The target is ribosome-binding factor A from the Patescibacteria group.

Target sequence: MFSRIDRLNELLKREIGEILLKEEDFDRDILVTITEVDVSGDLSEAKVFVSVMPANRRQEIMRSLNSDIYEIQKMLDRKLNIKKVPKIIFYEEKRVEEAGRIEELISKIHKDDS

Starting antibody Fv, with each chain numbered sequentially: VH: QVQLVQSGAEVKKPGSSVKVSCKASGGTLSNSSVSWVRQAPGQGLEWMGWILVTVGLTNYAQKFQGRVIITADESSNTAYMELNSLKSEDTAVYYCAKAPNPEDSDDDDDMGQAFAIWGQGTMVTVSS VL: DIVLTQTPLSLPVSLGDQASISCRSSQSLVDDDGDTVLHWYLQKPGQSPKLLIYKVSNRASGVPDRFSGSGSGTDFTLKISRVEAEDLGVYFCSQDDKDSPYTFGAGTKLELK

Here is the predicted structure of the unmutated complex.
């Protein structure tokens, strides 16, 4: 059973993704993806996790998103006809790299256990 | 222009429940919230709660918490308000209301969440 | 909850009079975008409320120039420069603060003397 907060997370993920795709002017060789949205329990904030490929362009893209965050927020506020739209905060998504690192370490441990 | 049409008047006995519908036409309820507001005879307006239609997230005024259930059916473009354990003081006209849809306000400044759109009201009479 | 206090509760007028209705909020209605989220509604007899003024001073579509709103922070005023018969009814102020339940003033009944 999915919570209503989970459904709001998915709605925000979709709507913010559309804003970024339509309004941001990223180089054609850069892939910017929203991987997760995490709305706070009081609905005041939404953490927006962003994956950037290639990784060496990540800091550039994160600075651009933060530079535009007021305009992105305004577009989101207009897209959603609700009283309180959570304030978005962009975060780097590093969990894919970290998950791969952890899986690699686990594989080494299992090999050593034999 | 979005219009909200509510179900007809109801007469109820104390202890029973009522469910009022609010159907939108001329625009969608998707990505928007719908509020319910009531008005007892000769009295002011009292906000009961809202629902974010797309996700089903609700927020209820504390006075009605535990007695009110607000739902929505996005596919039929309809919101509902159910009030349980009715008492005589629940006799009122019940309104659904919402802010304008973004597509309807090309020329309008941001109205915030002011209720620009109201249903016609549903009289609910609770009598012993 | 934010309490909105309207005065007067009843305002007898003659047609052509100027009318003035006060609304005071228990706390500031300025939001973090700098907007002030105070609105005015008119409910004519037998009708649903109708949005008249939004965000203190902006007239909703179709609202005549004789209606004006003013105020800041916690103190707000609705004025009608020359009352006409269609202006009779109950006026409510309301707020949509993002962190609070919607609330309404108790209403001001504008009626003929």
């Amino acid at each position: 059973m999915f919570s209503r907060i989970d459904r709001l997370n998915e709605l925000l993920k979709r709507e913010i993704g559309e804003i970024l795709l339509k309004e941001e002017d990223f180089d054609r060789d850069i892939l910017v993806t929203i991987t997760e949205v995490d709305v706070s329990g009081d609905l005041s904030e939404a953490k927006v996790f962003v994956s950037v490929m290639p990784a060496n362009r990540r800091q550039e893209i994160m600075r651009s998103l933060n530079s535009d965050i007021y305009e992105i927020q305004k577009m989101l506020d207009r897209k959603l006809n609700i009283k309180k739209v959570p304030k978005i905060i962009f975060y780097e998504e590093k969990r894919v790299e970290e998950a791969g690192r952890i899986e690699e370490l686990i594989s080494k441990i299992h090999k050593d256990d034999s | 222009q979005v219009q909200l049409v509510q179900s007809g008047a109801e007469v109820k006995k104390p202890g029973s429940s009522v469910k009022v519908s609010c159907k939108a036409s001329g625009g969608t309820l998707s990505n928007s919230s719908v509020s319910w507001v009531r008005q007892a005879p000769g009295q002011g307006l009292e906000w009961m709660g809202w629902i974010l239609v797309t996700v089903g997230l609700t927020n209820y005024a504390q006075k009605f918490q535990g007695r009110v259930i607000i739902t929505a059916d996005e596919s039929s473009n309809t919101a509902y308000m159910e009030l349980n354990s009715l008492k005589s003081e629940d006799t009122a006209v019940y309104y659904c209301a919402k802010a304008p849809n973004p597509e309807d306000s090309d020329d309008d400044d941001d109205m915030g969440q002011a209720f620009a759109i109201w249903g016609q009201g549903t009289m609910v009479t609770v009598s012993s | 909850d934010i309490v909105l206090t309207q005065t007067p509760l009843s305002l007898p007028v003659s047609l052509g009079d100027q009318a003035s209705i006060s609304c005071r909020s228990s706390q500031s209605l300025v939001d973090d975008d700098g907007d002030t989220v105070l609105h005015w509604y008119l409910q004519k007899p037998g009708q649903s409320p109708k949005l008249l003024i939004y965000k203190v001073s902006n007239r909703a579509s179709g609202v005549p120039d004789r209606f004006s709103g003013s105020g800041s922070g916690t103190d707000f005023t609705l004025k009608i420069s020359r009352v006409e018969a269609e202006d009779l009814g109950v006026y409510f102020c309301s707020q949509d603060d993002k962190d609070s339940p919607y609330t309404f003033g108790a209403g001001t009944k504008l009626e003929l003397k």

All structures and binding effects here are computed rather than measured, and they may be mistaken.

## Heavy-chain L57→Y

Imagine a design that differs from the starting antibody only by heavy-chain L57→Y. How would its affinity compare?

Prediction: It stays about the same. In CDR-H2, leucine rests against the target's R4 and L43. Tyrosine keeps both contacts and also reaches target L8, but the extra surface brings no clear benefit. The starting antibody remains the current lead.

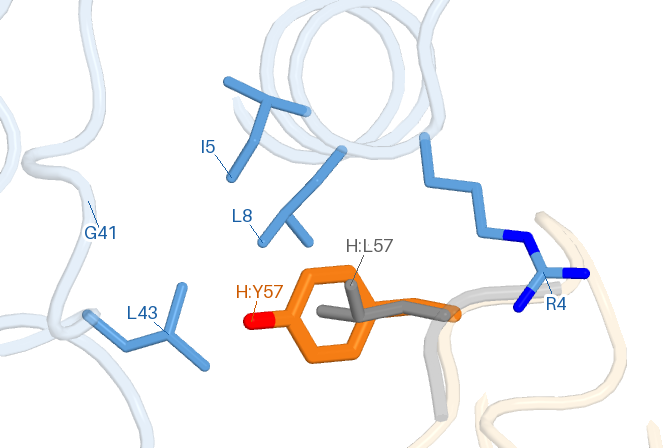
Heavy-chain L57→Y near target R4, L8 and L43, with the old side chain gray, the new one orange and target residues blue. These views use one predicted model apiece and draw its polar contacts as dashes; the text goes by what most predictions agree on, which may be fewer bonds.

## Heavy-chain N31→Y

Could heavy-chain N31→Y strengthen binding?

Prediction: Yes, it likely does. This CDR-H1 asparagine hydrogen-bonds to target E15, touches L80 and pairs backbone to backbone with N81. Tyrosine preserves all of that while packing against the target's L11 and E15. The ring probably helps by covering greasy surface while its hydroxyl still serves a polar neighbor. This design becomes the current lead.

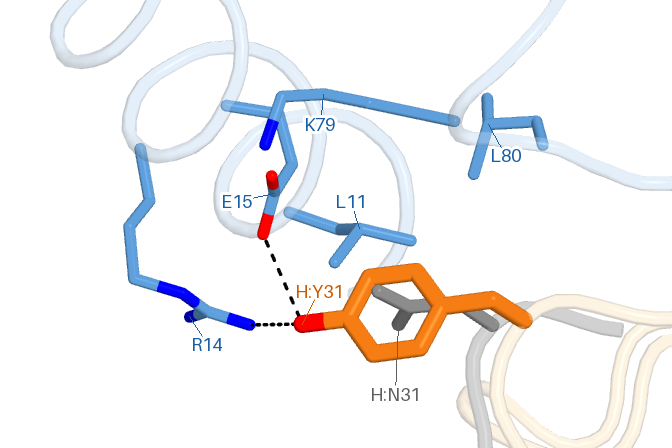
Heavy-chain N31→Y beside target L11, E15 and L80.

## Heavy-chain P100→I

Does the heavy-chain P100→I design retain less affinity than the current lead?

Prediction: No, it holds more. Either residue at this CDR-H3 position makes just a backbone hydrogen bond to target N81. The differences appear nearby, where heavy-chain S33 and N101 each gain a hydrogen bond to that same target residue. Removing proline's rigid ring may let the loops settle around it more closely. I100 joins Y31 in the current lead.

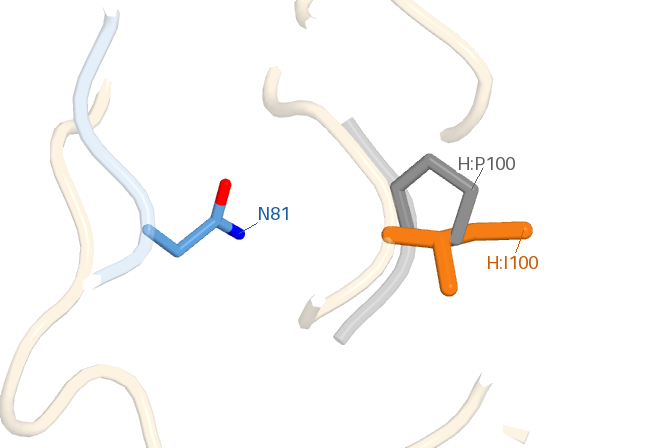
Heavy-chain P100→I next to target N81.

## Heavy-chain L52→F

Gain, loss or no change from heavy-chain L52→F?

Prediction: Gain. Leucine and phenylalanine both sit against target I82 from CDR-H2, and heavy-chain I100 actually loses its backbone bond to target N81, so the contacts alone don't explain the improvement. The larger ring may fill this hydrophobic spot better. The current lead now carries Y31, F52 and I100.

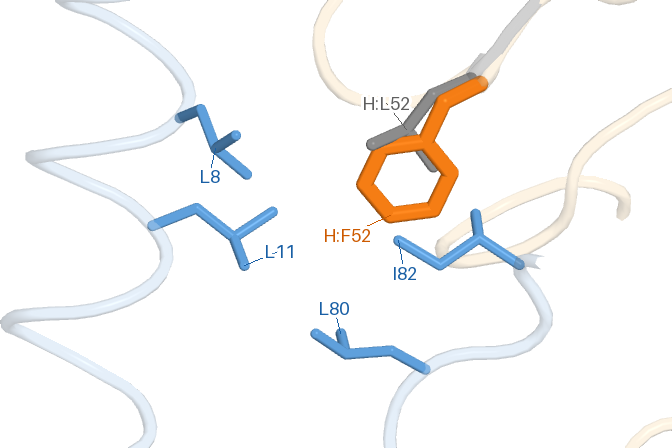
Heavy-chain L52→F among target L8, L11, L80 and I82.

## Heavy-chain F52→Y

Should I worry that heavy-chain F52→Y might wreck binding?

Prediction: There is cause for concern, as binding is expected to worsen. Tyrosine keeps the contact with target I82, leans on L80 and hydrogen-bonds to the L80 backbone. However, heavy-chain S33 loses both its bonds to target N81, and heavy-chain Y31's backbone bond to that residue is rearranged. Accommodating the hydroxyl seems to disturb CDR-H1's grip. F52 stays.

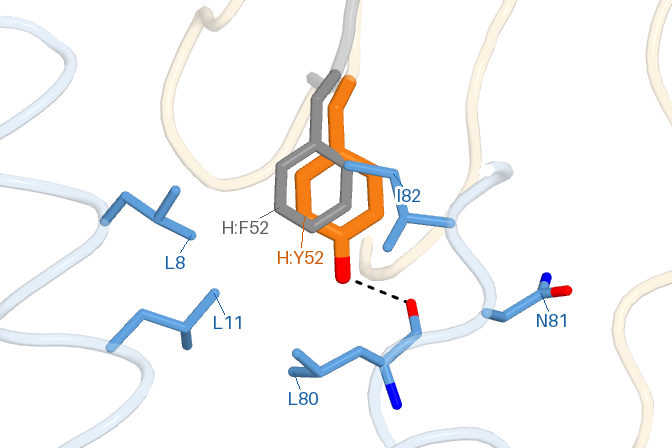
Heavy-chain F52→Y with target L80, N81 and I82.

## Light-chain Y102→F

Picture the current lead with only light-chain Y102→F added. How would its affinity compare?

Prediction: It is roughly unchanged. This CDR-L3 ring lies against target K83 with or without its hydroxyl, which suggests the hydroxyl contributes little. A new contact between heavy-chain E103 and target K79 brings no clear advantage, and the lead keeps Y102.

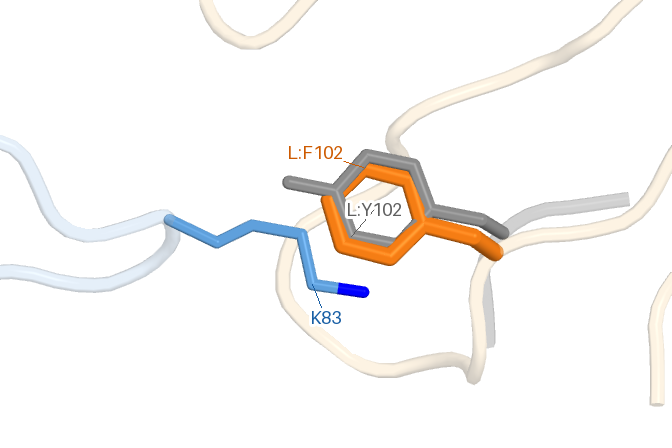
Light-chain Y102→F beside target K83.

## Heavy-chain Q113→W

Could heavy-chain Q113→W boost affinity?

Prediction: No, it likely reduces binding sharply. From CDR-H3, glutamine hydrogen-bonds to target N81 and packs against I82 and K83. Tryptophan touches all three but forms no hydrogen bond, and heavy-chain A99 loses its own bond to target N81. Added contacts from heavy-chain Y31 and F52 fail to compensate. The bulky ring probably crowds a site that depends on precise polar pairing, so Q113 stays.

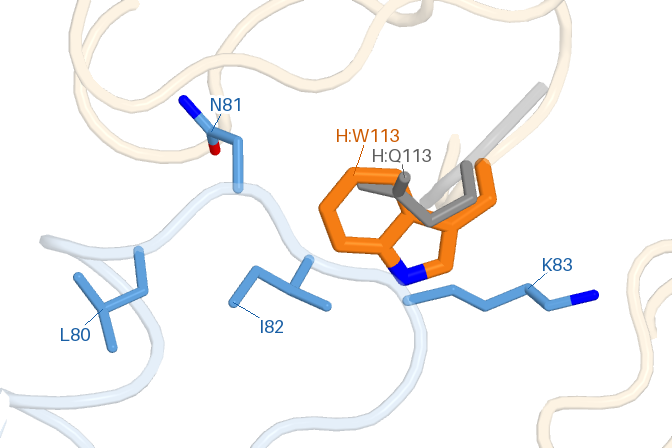
Heavy-chain Q113→W against target N81, I82 and K83.

## Heavy-chain G56→E

Does heavy-chain G56→E leave the antibody with less affinity than the current lead?

Prediction: No, it retains about the same. Glutamate preserves this CDR-H2 position's backbone hydrogen bond to target R4 and adds a salt bridge with R7. Charge pairs can yield little when water already solvates both partners well, which may be the case here. The lead keeps its glycine.

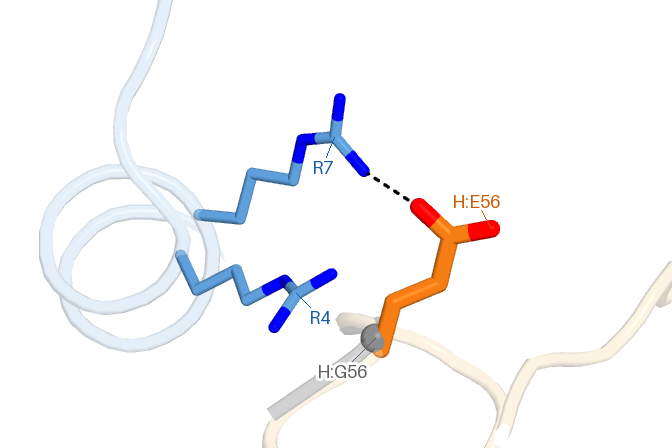
Heavy-chain G56→E near target R4 and R7.

## Heavy-chain A99→K

Is heavy-chain A99→K a gain, a loss or neither?

Prediction: A large loss. The backbone bond from this CDR-H3 position to target N81 survives, but heavy-chain Q113 loses its hold on target N81, I82 and K83. A new salt bridge between light-chain D96 and target K83 does not rescue the design. The long, charged lysine probably displaces its neighbors where alanine fits easily. A99 stays.

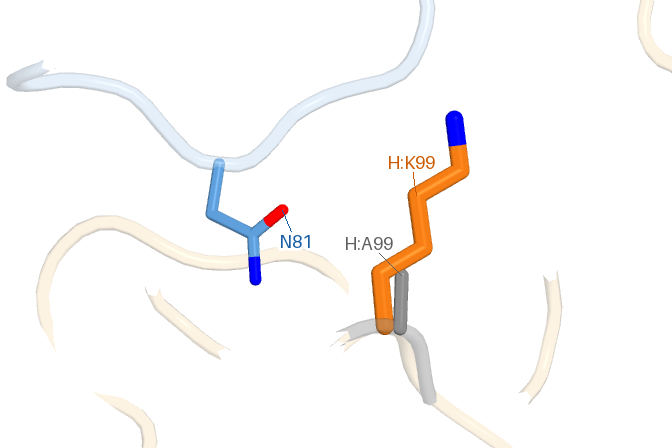
Heavy-chain A99→K next to target N81.

## Heavy-chain Y31→R

I'm worried heavy-chain Y31→R might hurt binding. Should I be?

Prediction: Yes, binding is expected to weaken. In the current lead, tyrosine hydrogen-bonds to both R14 and E15 on the target. Arginine still touches target L11 and L80 and keeps the backbone pairing with N81, but it gives up R14 and E15 for a bond to the K79 backbone. It forms no salt bridge with target E15, perhaps because nearby R14 repels it. Y31 stays.

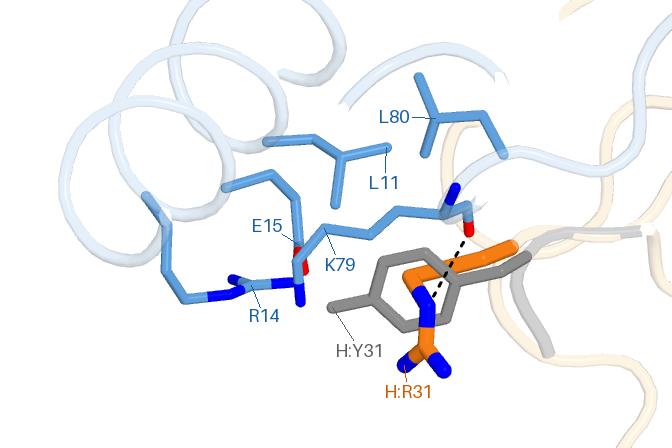
Heavy-chain Y31→R among target L11, R14, E15, K79 and L80.

## Heavy-chain N101→T

Suppose the only change to the current lead is heavy-chain N101→T. What happens to affinity?

Prediction: It falls. This CDR-H3 asparagine both touches and hydrogen-bonds to target N81, while threonine only touches it. Next door, heavy-chain P102 loses its backbone bond to target R78 and its contact with N81. The shorter, branched side chain seems unable to replace the amide or hold the loop in place. N101 stays.

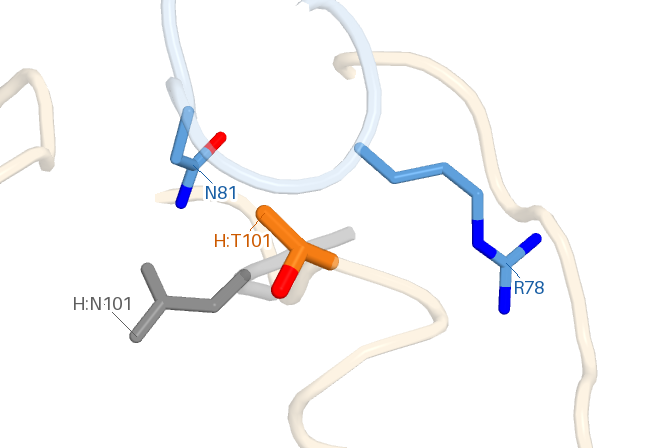
Heavy-chain N101→T near target R78 and N81.

## Heavy-chain Y31→N

Could heavy-chain Y31→N improve binding?

Prediction: No, it likely reduces it. Restoring the original asparagine keeps the links to target E15, L80 and N81, but sacrifices the ring's packing on L11 and E15 and the hydrogen bond to R14. Heavy-chain L57 also slips off target L43. Tyrosine's advantage evidently persists alongside F52 and I100, and it remains in the lead.

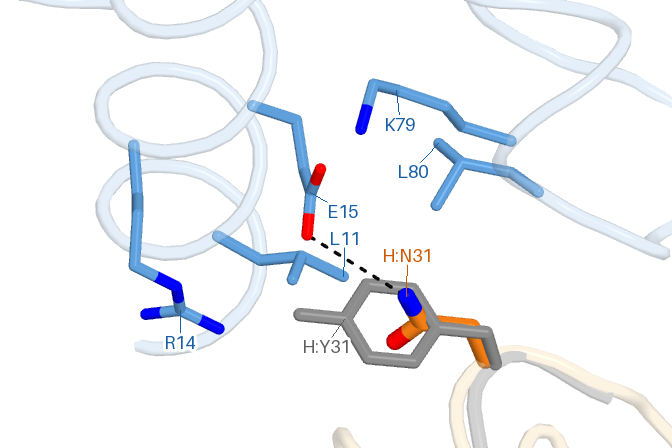
Heavy-chain Y31→N with target L11, R14, E15 and L80.

## Heavy-chain Q113→H

Does the heavy-chain Q113→H design hold less affinity than the current lead?

Prediction: No, it holds about as much. Histidine still packs against target I82 and K83, and trades glutamine's hydrogen bond to N81 for one to the I82 backbone. Set beside the tryptophan result, this suggests the position needs a moderately sized polar group, with some freedom in its bonding partner. The lead keeps Q113.

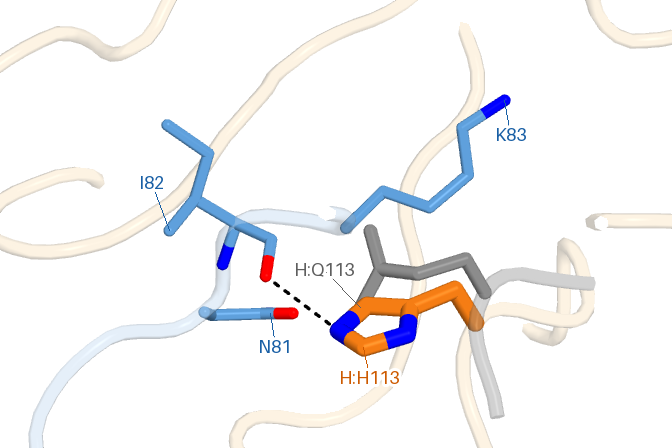
Heavy-chain Q113→H against target N81, I82 and K83.

## Heavy-chain G56→S

Gain, loss or no change from heavy-chain G56→S?

Prediction: No real change. Serine keeps the backbone bond to target R4 and adds no contact of its own. With glycine, glutamate and serine all faring alike, this position appears to work through its main chain. G56 stays.

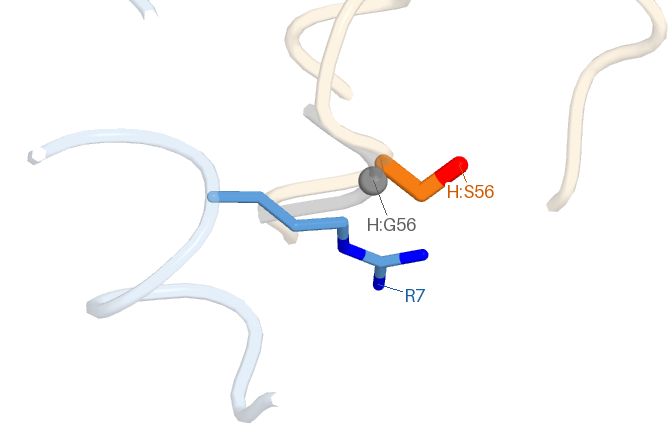
Heavy-chain G56→S near target R7.

## Light-chain D97→N

Is there reason to fear that light-chain D97→N will spoil binding?

Prediction: No, it seems to leave binding alone. This CDR-L3 residue hydrogen-bonds to target K83 through its backbone, which asparagine does equally well. Its negative charge looks dispensable despite the lysines on this target loop. The lead keeps D97.

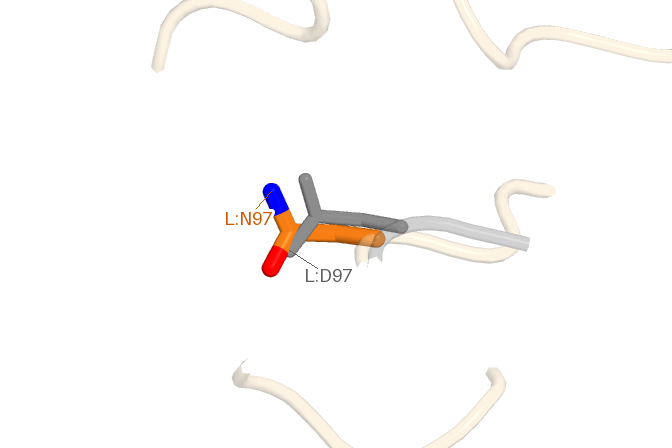
Light-chain D97→N, with no target residue close enough to be drawn.

## What the predictions favor

The best design carries heavy-chain N31→Y, L52→F and P100→I. It is predicted to bind far better than the starting antibody, and its modelled interface is a confident one.

Final sequence: VH: QVQLVQSGAEVKKPGSSVKVSCKASGGTLSYSSVSWVRQAPGQGLEWMGWIFVTVGLTNYAQKFQGRVIITADESSNTAYMELNSLKSEDTAVYYCAKAINPEDSDDDDDMGQAFAIWGQGTMVTVSS VL: DIVLTQTPLSLPVSLGDQASISCRSSQSLVDDDGDTVLHWYLQKPGQSPKLLIYKVSNRASGVPDRFSGSGSGTDFTLKISRVEAEDLGVYFCSQDDKDSPYTFGAGTKLELK

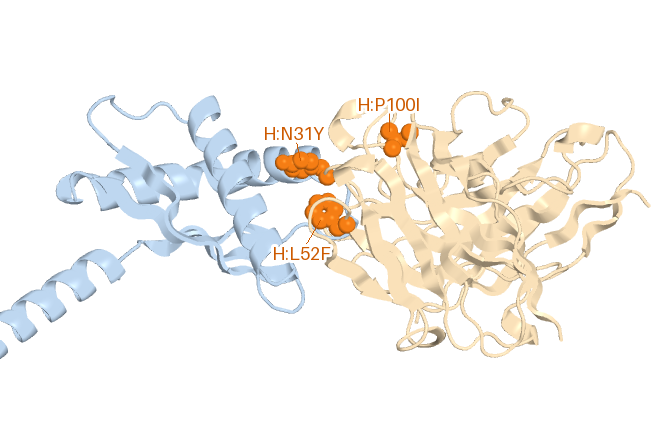
The final complex, with the target pale blue, the antibody pale orange and the side chains that differ from the start as orange spheres.

The predictions center on the target's loop from L80 to K84, especially N81, which takes hydrogen bonds from heavy-chain Y31, S33, A99, N101 and Q113. Around it they favor a small residue at heavy-chain 99, isoleucine over proline at 100, asparagine at 101, and glutamine or histidine at 113.

Two heavy-chain aromatics complete the grip. Position 31 favors tyrosine, which covers target L11 and L80 while bonding to R14 and E15. Position 52 favors phenylalanine's plain nonpolar ring against target I82.

The edges look more forgiving. Heavy-chain 56 and 57, near target R4, and light-chain 97 and 102, at target K83, tolerate the mutations tried without a predicted gain. Light-chain D99 supplies a salt bridge to target K84, though its importance is untested.

The changes to avoid are all in the heavy chain: arginine or asparagine at 31, a hydroxyl on the ring at 52, threonine at 101 and, above all, lysine at 99 or tryptophan at 113. In these models, a new contact does not make up for breaking the hydrogen bonds around target N81.